Recognition of a Roseobacteraceae proteinase by a designed nanobody

The target was a predicted transglutaminase-like cysteine proteinase from Roseobacteraceae, possibly a single domain of the protein. Its site was formed by helices and adjoining loops, and mixed charged with hydrophobic side chains.

Target sequence: MKTLANMAGAISRSGWVGRISTSLIAGMSMTISVEVSQAGAFIPNQGRIAAPKAAATLCATYRWACAKSNRARSPELGKISAVNRKINRSTREISDDAQYRREDHWALPSRRGGDCEDFALLKKRELIGMGYAPDRLLLTTVLDRAGRPHAVLVARTENGDFVVDNLRDTIKPWNKTGYTFLRMQDPSAPHRWVSLNVKG

Starting nanobody: QVQLVESGGGLVQAGGSLRLSCAASGSISRSNSMGWYRQAPGKQRELVAAITVLGNTNYADSVKGRFTISRDNAKNTVYLQMNSLKPGDTAVYYCNLLQLLRRSLEEYWGQGTQVTVSS

Predicted complex (target, then binder):
Amino acid sequence: MKTLANMAGAISRSGWVGRISTSLIAGMSMTISVEVSQAGAFIPNQGRIAAPKAAATLCATYRWACAKSNRARSPELGKISAVNRKINRSTREISDDAQYRREDHWALPSRRGGDCEDFALLKKRELIGMGYAPDRLLLTTVLDRAGRPHAVLVARTENGDFVVDNLRDTIKPWNKTGYTFLRMQDPSAPHRWVSLNVKG
Amino acid sequence: QVQLVESGGGLVQAGGSLRLSCAASGSISRSNSMGWYRQAPGKQRELVAAITVLGNTNYADSVKGRFTISRDNAKNTVYLQMNSLKPGDTAVYYCNLLQLLRRSLEEYWGQGTQVTVSS
């Protein structure tokens, strides 16, 4: 049939040009798709900022809290949840340990227990002891839903940032908390801090 | 100041079992964790399992349900029960001790023990 031969010739020329354009766009689209699917899962940051005043001596007092490690695993939600529940329930027993260092707010729990900063630090220590990466367990300052200063531990998993909170046993994605995120330890250099200024 | 001595490695058929042991001696703090890492040729050393003094455990996904870590705190000895072994479990297994001091983190490694799983 003469019509099929003529269409085959035209398709050949159009198909070559179309295939090149489509392939390039598809490759770019696939790359963009992957990045978009992960971007909302992690707390965006707005660059380096000074540590919170209460954290001024954190790294000198607790060197492990500011360490970076390439040999450790990313945190897993099940283990994070178990540690969060255990420490939230047992804080007073840990707080009966004597501690004379009172010049910073980020300290392991004392005789009265601890405030939100102290819980976050203790949870970080326990999770490091379980083999999780210190640079994926990020001390973070927030405003709670009432606008009050609060502190949490952010667990940076392969699938996003999750909030480990002394106010609740459940682990929530950062963007399901209703918190305003202020400053967080820098995942690339945890002795430094990054500005967040974003509502979860 | 801490020495780690592994034992229990060897050659085993796929589907078989091995038990690794690691005894720690020297100046060992109350606040520590012990564990096992492994390294296959051409690959990075990876965590297999870890256990804290309080009994909290962590397993690599590839070994969950097949391997069990346990410890004897009085002897500062950690054990890895390895069941349903696969050729992919072939590696040098290293004992690790991590001391979580208030101001510092001290890490110690054993010499390694070979585990070979044949088809």

All structures and binding outcomes here were computed, not measured. Numbering runs sequentially along each chain, without an antibody scheme. Each candidate was compared with the parent sequence, the best design up to that point. Replacements were always in the binder, and the residues they touched belonged to the target.

The first candidate carried S33I in CDR1 and E107D in CDR3. The starting nanobody had no reliable placement on the target, so neither original residue had a known partner. As a result of S33I/E107D, predicted affinity decreased. The candidate also lacked a dependable pose, leaving no contacts to explain the loss.

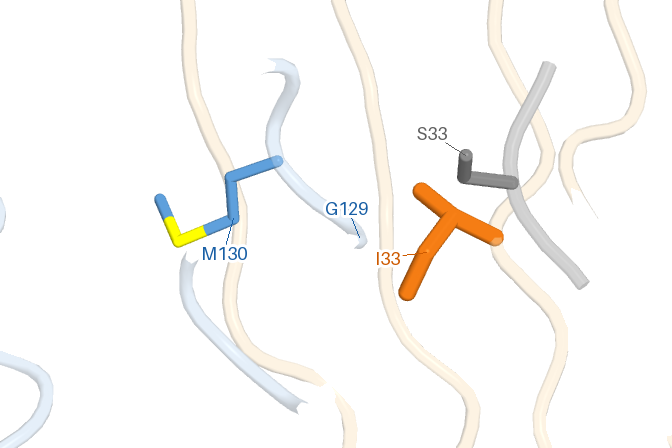
S33I near the target's Gly129 and Met130, with the old side chain in gray, the new one in orange and target residues in blue. Here and below, any dashes link polar atoms that lie close in one sampled model; the discussion ignores those that don't recur across predictions.

Y59T replaced a CDR2 tyrosine, likewise without known partners. Modeling suggested that the binder gained affinity, and this became the parent sequence. A defined complex emerged, although Thr59 only grazed the target's Lys79, too little to account for the gain.

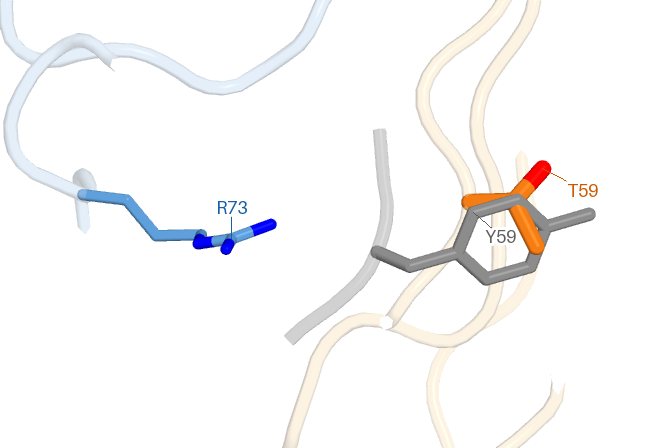
Y59T beside the target's Arg73.

T52S/N56F altered the center of CDR2. Thr52 had rested against the target's Glu126 and Gly129, and Asn56 against Val83, Glu126 and Met130; both hydrogen-bonded to Glu126. The predicted consequence was much poorer binding. The complex lost its definition, perhaps because both partners of the glutamate had changed at once.

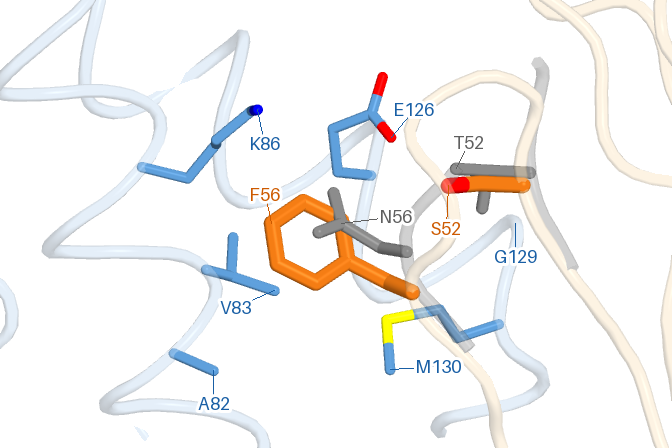
T52S/N56F among the target's Val83, Lys86, Glu126, Gly129 and Met130.

In L54I/R102F, the original CDR2 leucine had leaned on the target's Glu126 and made a backbone hydrogen bond to Lys86, while the CDR3 arginine had paired backbone to backbone with Arg63. The computed outcome, relative to the parent sequence, was a loss. Ile54 kept the leucine's contacts, and framework Tyr37 gained a hydrogen bond to the target's Arg71. Phe102, however, lay against Thr61 and Tyr62 without the backbone pairing, for which the new packing may have been poor compensation.

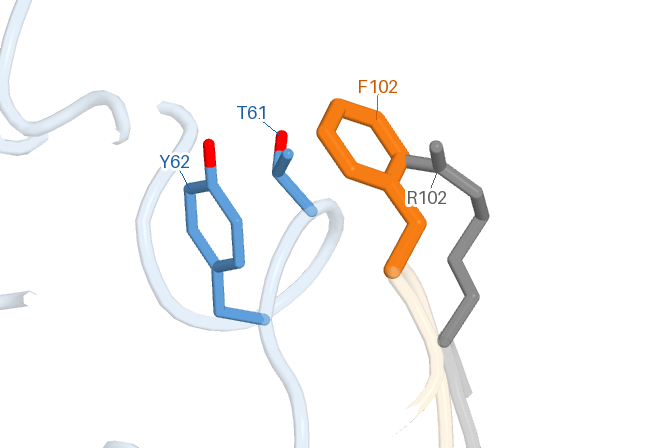
R102F beside the target's Thr61 and Tyr62.

L54Q/L101F changed the same CDR2 leucine, together with a CDR3 leucine whose backbone hydrogen-bonded to the target's Trp64. Against the parent sequence, the candidate was predicted to be much the weaker binder. It could not be placed reliably, and the effects of the polar glutamine and the bulkier phenylalanine could not be separated.

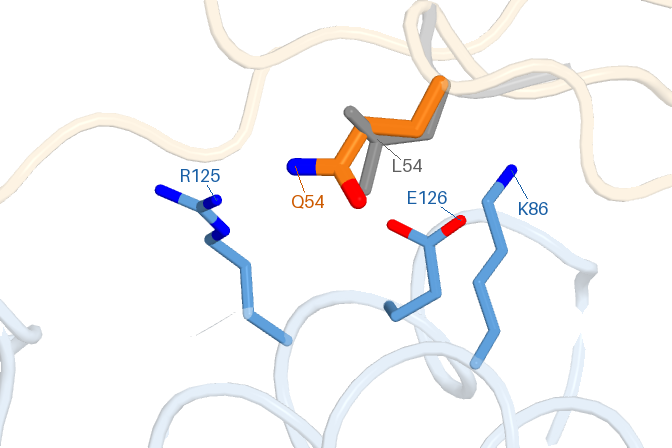
L54Q near the target's Lys86, Arg125 and Glu126.

L98Y/R103W put aromatic rings into CDR3, where Leu98 had touched the target's Ile128 and Arg103 had lain along Arg63, hydrogen-bonding to it through the backbone. This candidate was expected to bind far less avidly than the parent sequence. No clear pose survived, possibly because the rings could not fit where more flexible chains had been.

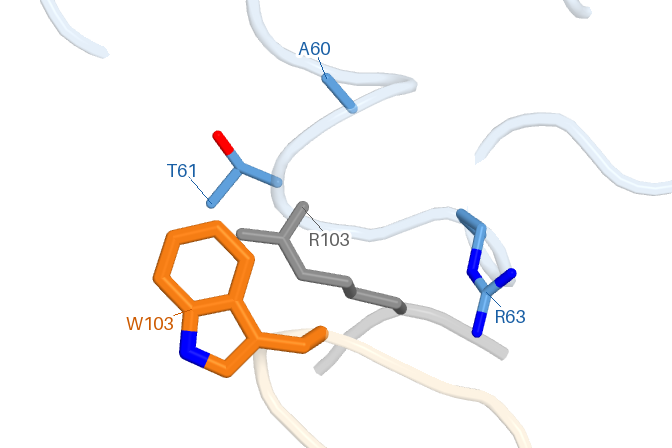
R103W near the target's Ala60, Thr61 and Arg63.

S33W/R103S shortened that arginine and enlarged Ser33, which had sat against the target's Gly129 and hydrogen-bonded to its backbone. With these replacements, predicted affinity fell sharply, and the binder's position became uncertain. A serine so close to the target's main chain probably left little room for an indole, though the change at 103 may also have contributed.

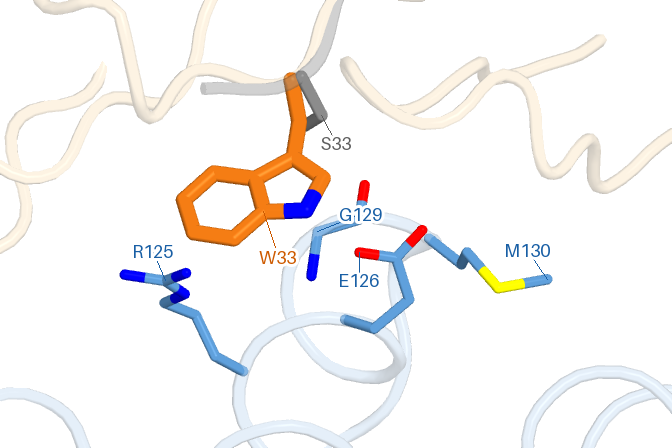
S33W laid onto the parent's pose, near the target's Arg125, Glu126, Gly129 and Met130.

S31I removed a CDR1 hydroxyl from a residue that both touched and hydrogen-bonded to the target's Arg125. The model indicated that the binder lost affinity. Ile31 still met the arginine but made no hydrogen bond. Because this replacement stood alone, it suggested that the polar interaction was worth more than added hydrocarbon.

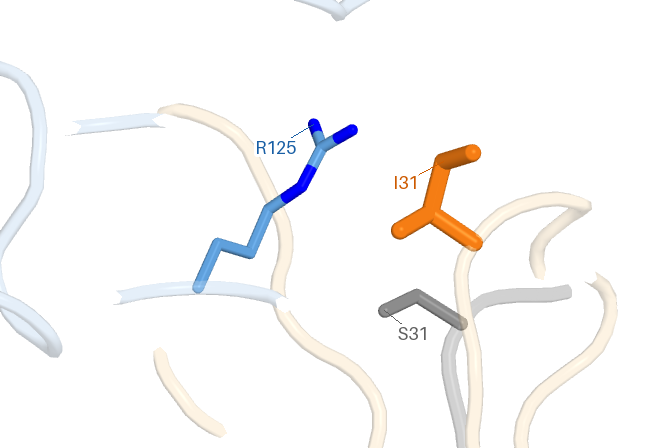
S31I beside the target's Arg125.

T52L/R102Y replaced the threonine bonded to the target's Glu126 and the arginine paired with the backbone of Arg63. Binding was predicted to worsen greatly, and no trustworthy complex was obtained. A leucine side chain cannot donate a hydrogen bond to a carboxylate, a plausible cause, but the tyrosine could have shared responsibility.

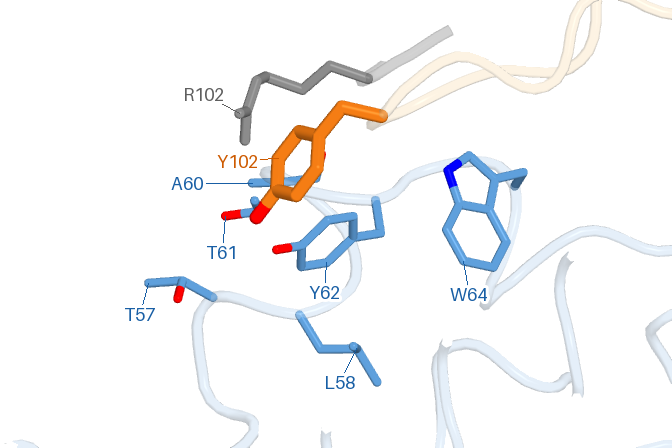
R102Y laid onto the parent's pose, near the target's Ala60, Thr61, Tyr62 and Trp64.

S33T/N56S added a methyl group to the serine against the target's Gly129 and shortened the asparagine lying across Val83, Glu126 and Met130. The modeled result was a loss relative to the parent sequence. The pose was again unresolved; Ser56 may have covered too little of that patch, or Thr33 may have crowded the glycine.

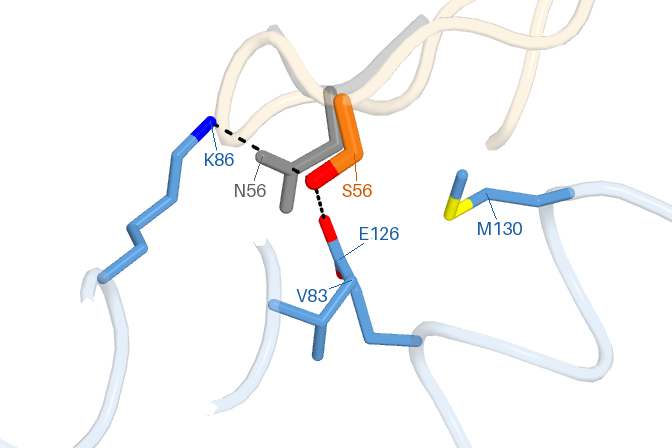
N56S among the target's Val83, Lys86, Glu126 and Met130.

N56F/Q99E instead enlarged that asparagine, and put a charge on a CDR3 position with no lasting target contact. The candidate was predicted to be the stronger binder and became the parent sequence. Phe56 gave up the hydrogen bond to Glu126 but spread over Val83, Lys86, Ile87, Glu126 and Met130, while Glu99 remained unengaged. The binder's Thr52 reached Met130 and its Leu100 met Trp64, although Leu54 lost its bond to Lys86. The ring's fit to a largely nonpolar patch was the likeliest explanation, but it was not isolated, and N56F had fared badly alongside T52S.

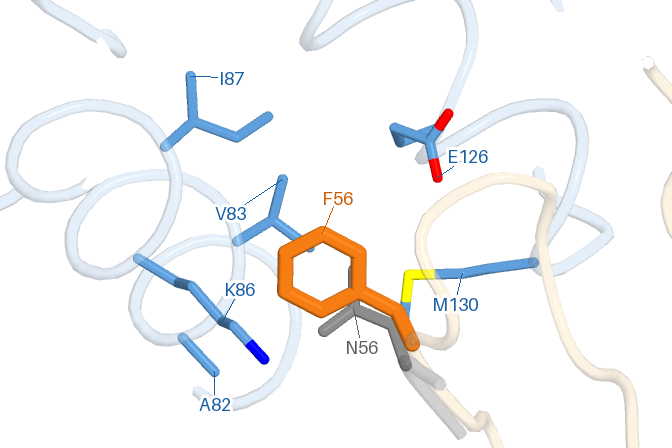
N56F among the target's Val83, Lys86, Ile87, Glu126 and Met130.

L54V/F56W enlarged this ring further and trimmed Leu54, which by then touched the target's Leu122 and Glu126 and bonded to the latter through its backbone. The candidate was expected to bind much less avidly, and it had no settled pose. Tryptophan may have outgrown the patch, or valine, branched close to the backbone, may have distorted the loop.

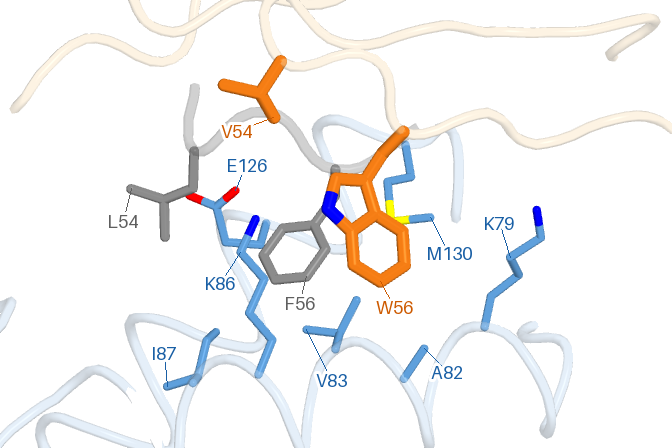
L54V/F56W near the target's Val83, Lys86, Ile87, Glu126 and Met130.

T52S/T59Y removed a methyl group from Thr52, which touched the target's Gly129 and Met130 and bonded to Glu126, and restored tyrosine where Thr59 had brushed Lys79. As a result, predicted affinity rose greatly, and both replacements were carried forward. Ser52 kept the bond to Glu126 while releasing Met130, Tyr59 made a backbone hydrogen bond to Arg73, and Phe56 drew away from Ile87. These shifts hardly explained so large a gain. Ser52 with Phe56 had earlier done poorly, and removing Tyr59 had once helped, so these positions apparently depended on the surrounding sequence.

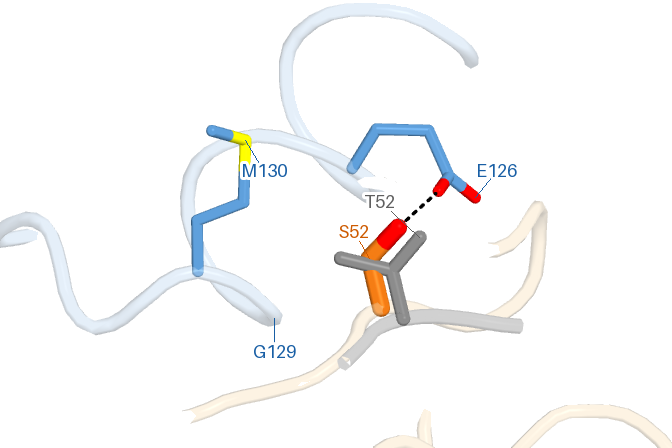
T52S beside the target's Glu126, Gly129 and Met130.

L101W/S104P returned to CDR3, where the backbone of Leu101 bonded to the target's Trp64 and Ser104 only skimmed it. Modeling suggested a gain in affinity, and the candidate became the parent sequence. Trp101 preserved the backbone bond, Pro104 had no persistent partner, and the binder's Arg102 came to rest on Thr61. Proline may have stiffened the loop in a useful shape, although neither replacement was tested alone.

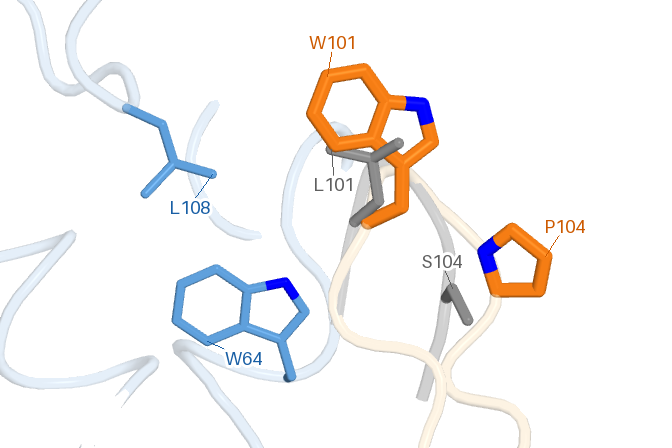
L101W/S104P near the target's Trp64 and Leu108.

In L100F/R103G, the original leucine had touched the target's Trp64 and Arg125 and made a backbone bond to Trp64, while the arginine had paired with the backbone of Thr61. Predicted binding held about level, and the parent sequence was retained. Phe100 extended to Ile128 and Gly129, but Gly103 made only glancing contacts, and the backbone bonds from positions 100, 101 and 103 disappeared. Broader packing may have offset the lost hydrogen bonds.

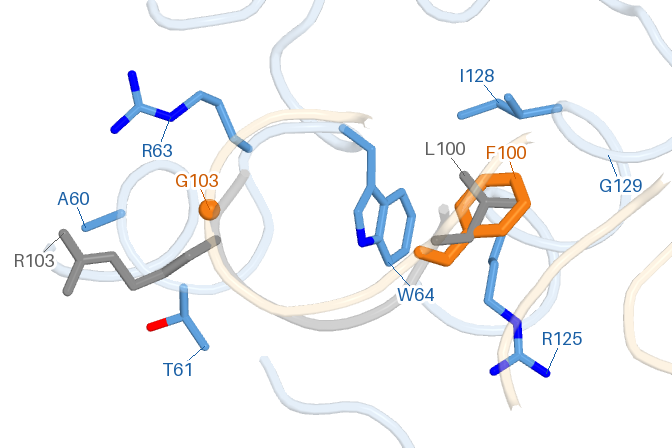
L100F/R103G near the target's Thr61, Trp64, Arg125, Ile128 and Gly129.

The best design overall therefore differed from the start by T52S/N56F/Q99E/L101W/S104P. It had a confidently modeled interface and was predicted to bind far better than the starting nanobody.

Final nanobody: QVQLVESGGGLVQAGGSLRLSCAASGSISRSNSMGWYRQAPGKQRELVAAISVLGFTNYADSVKGRFTISRDNAKNTVYLQMNSLKPGDTAVYYCNLLELWRRPLEEYWGQGTQVTVSS

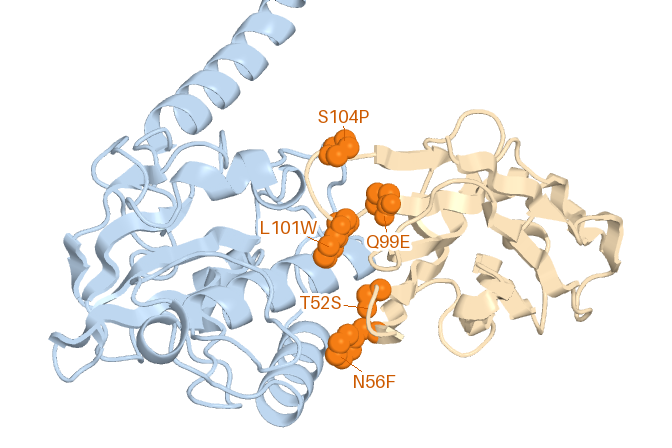
The final complex, with the target in pale blue, the binder in pale orange and side chains differing from the start as orange spheres.

The predictions favored a CDR2 fitted closely around the target's Glu126, Gly129 and Met130. This meant a small hydroxyl residue at binder position 52 to bond with Glu126, leucine at 54, and phenylalanine at 56 to cover Val83, Lys86 and Met130. The binder's Asn58 added hydrogen bonds to Met130 and Tyr132, and the backbone of Tyr59 reached Arg73. In CDR1, serine was favored at 31 and, less certainly, at 33.

CDR3 held the target's Thr61 and Trp64 largely through backbone bonds from positions 100, 101 and 103, so its shape probably mattered as much as its side chains. The binder's Leu105 lay against Arg63 and Trp64, while its Glu107 and Tyr37 engaged Arg71 through a salt bridge and a hydrogen bond. The predictions disfavored candidates with larger residues at 33, leucine at 52, tryptophan at 56, substitutes for Leu54, or aromatic rings at 98, 102 or 103. All these replacements were tested in pairs, so the cautions apply most firmly to the combinations tried.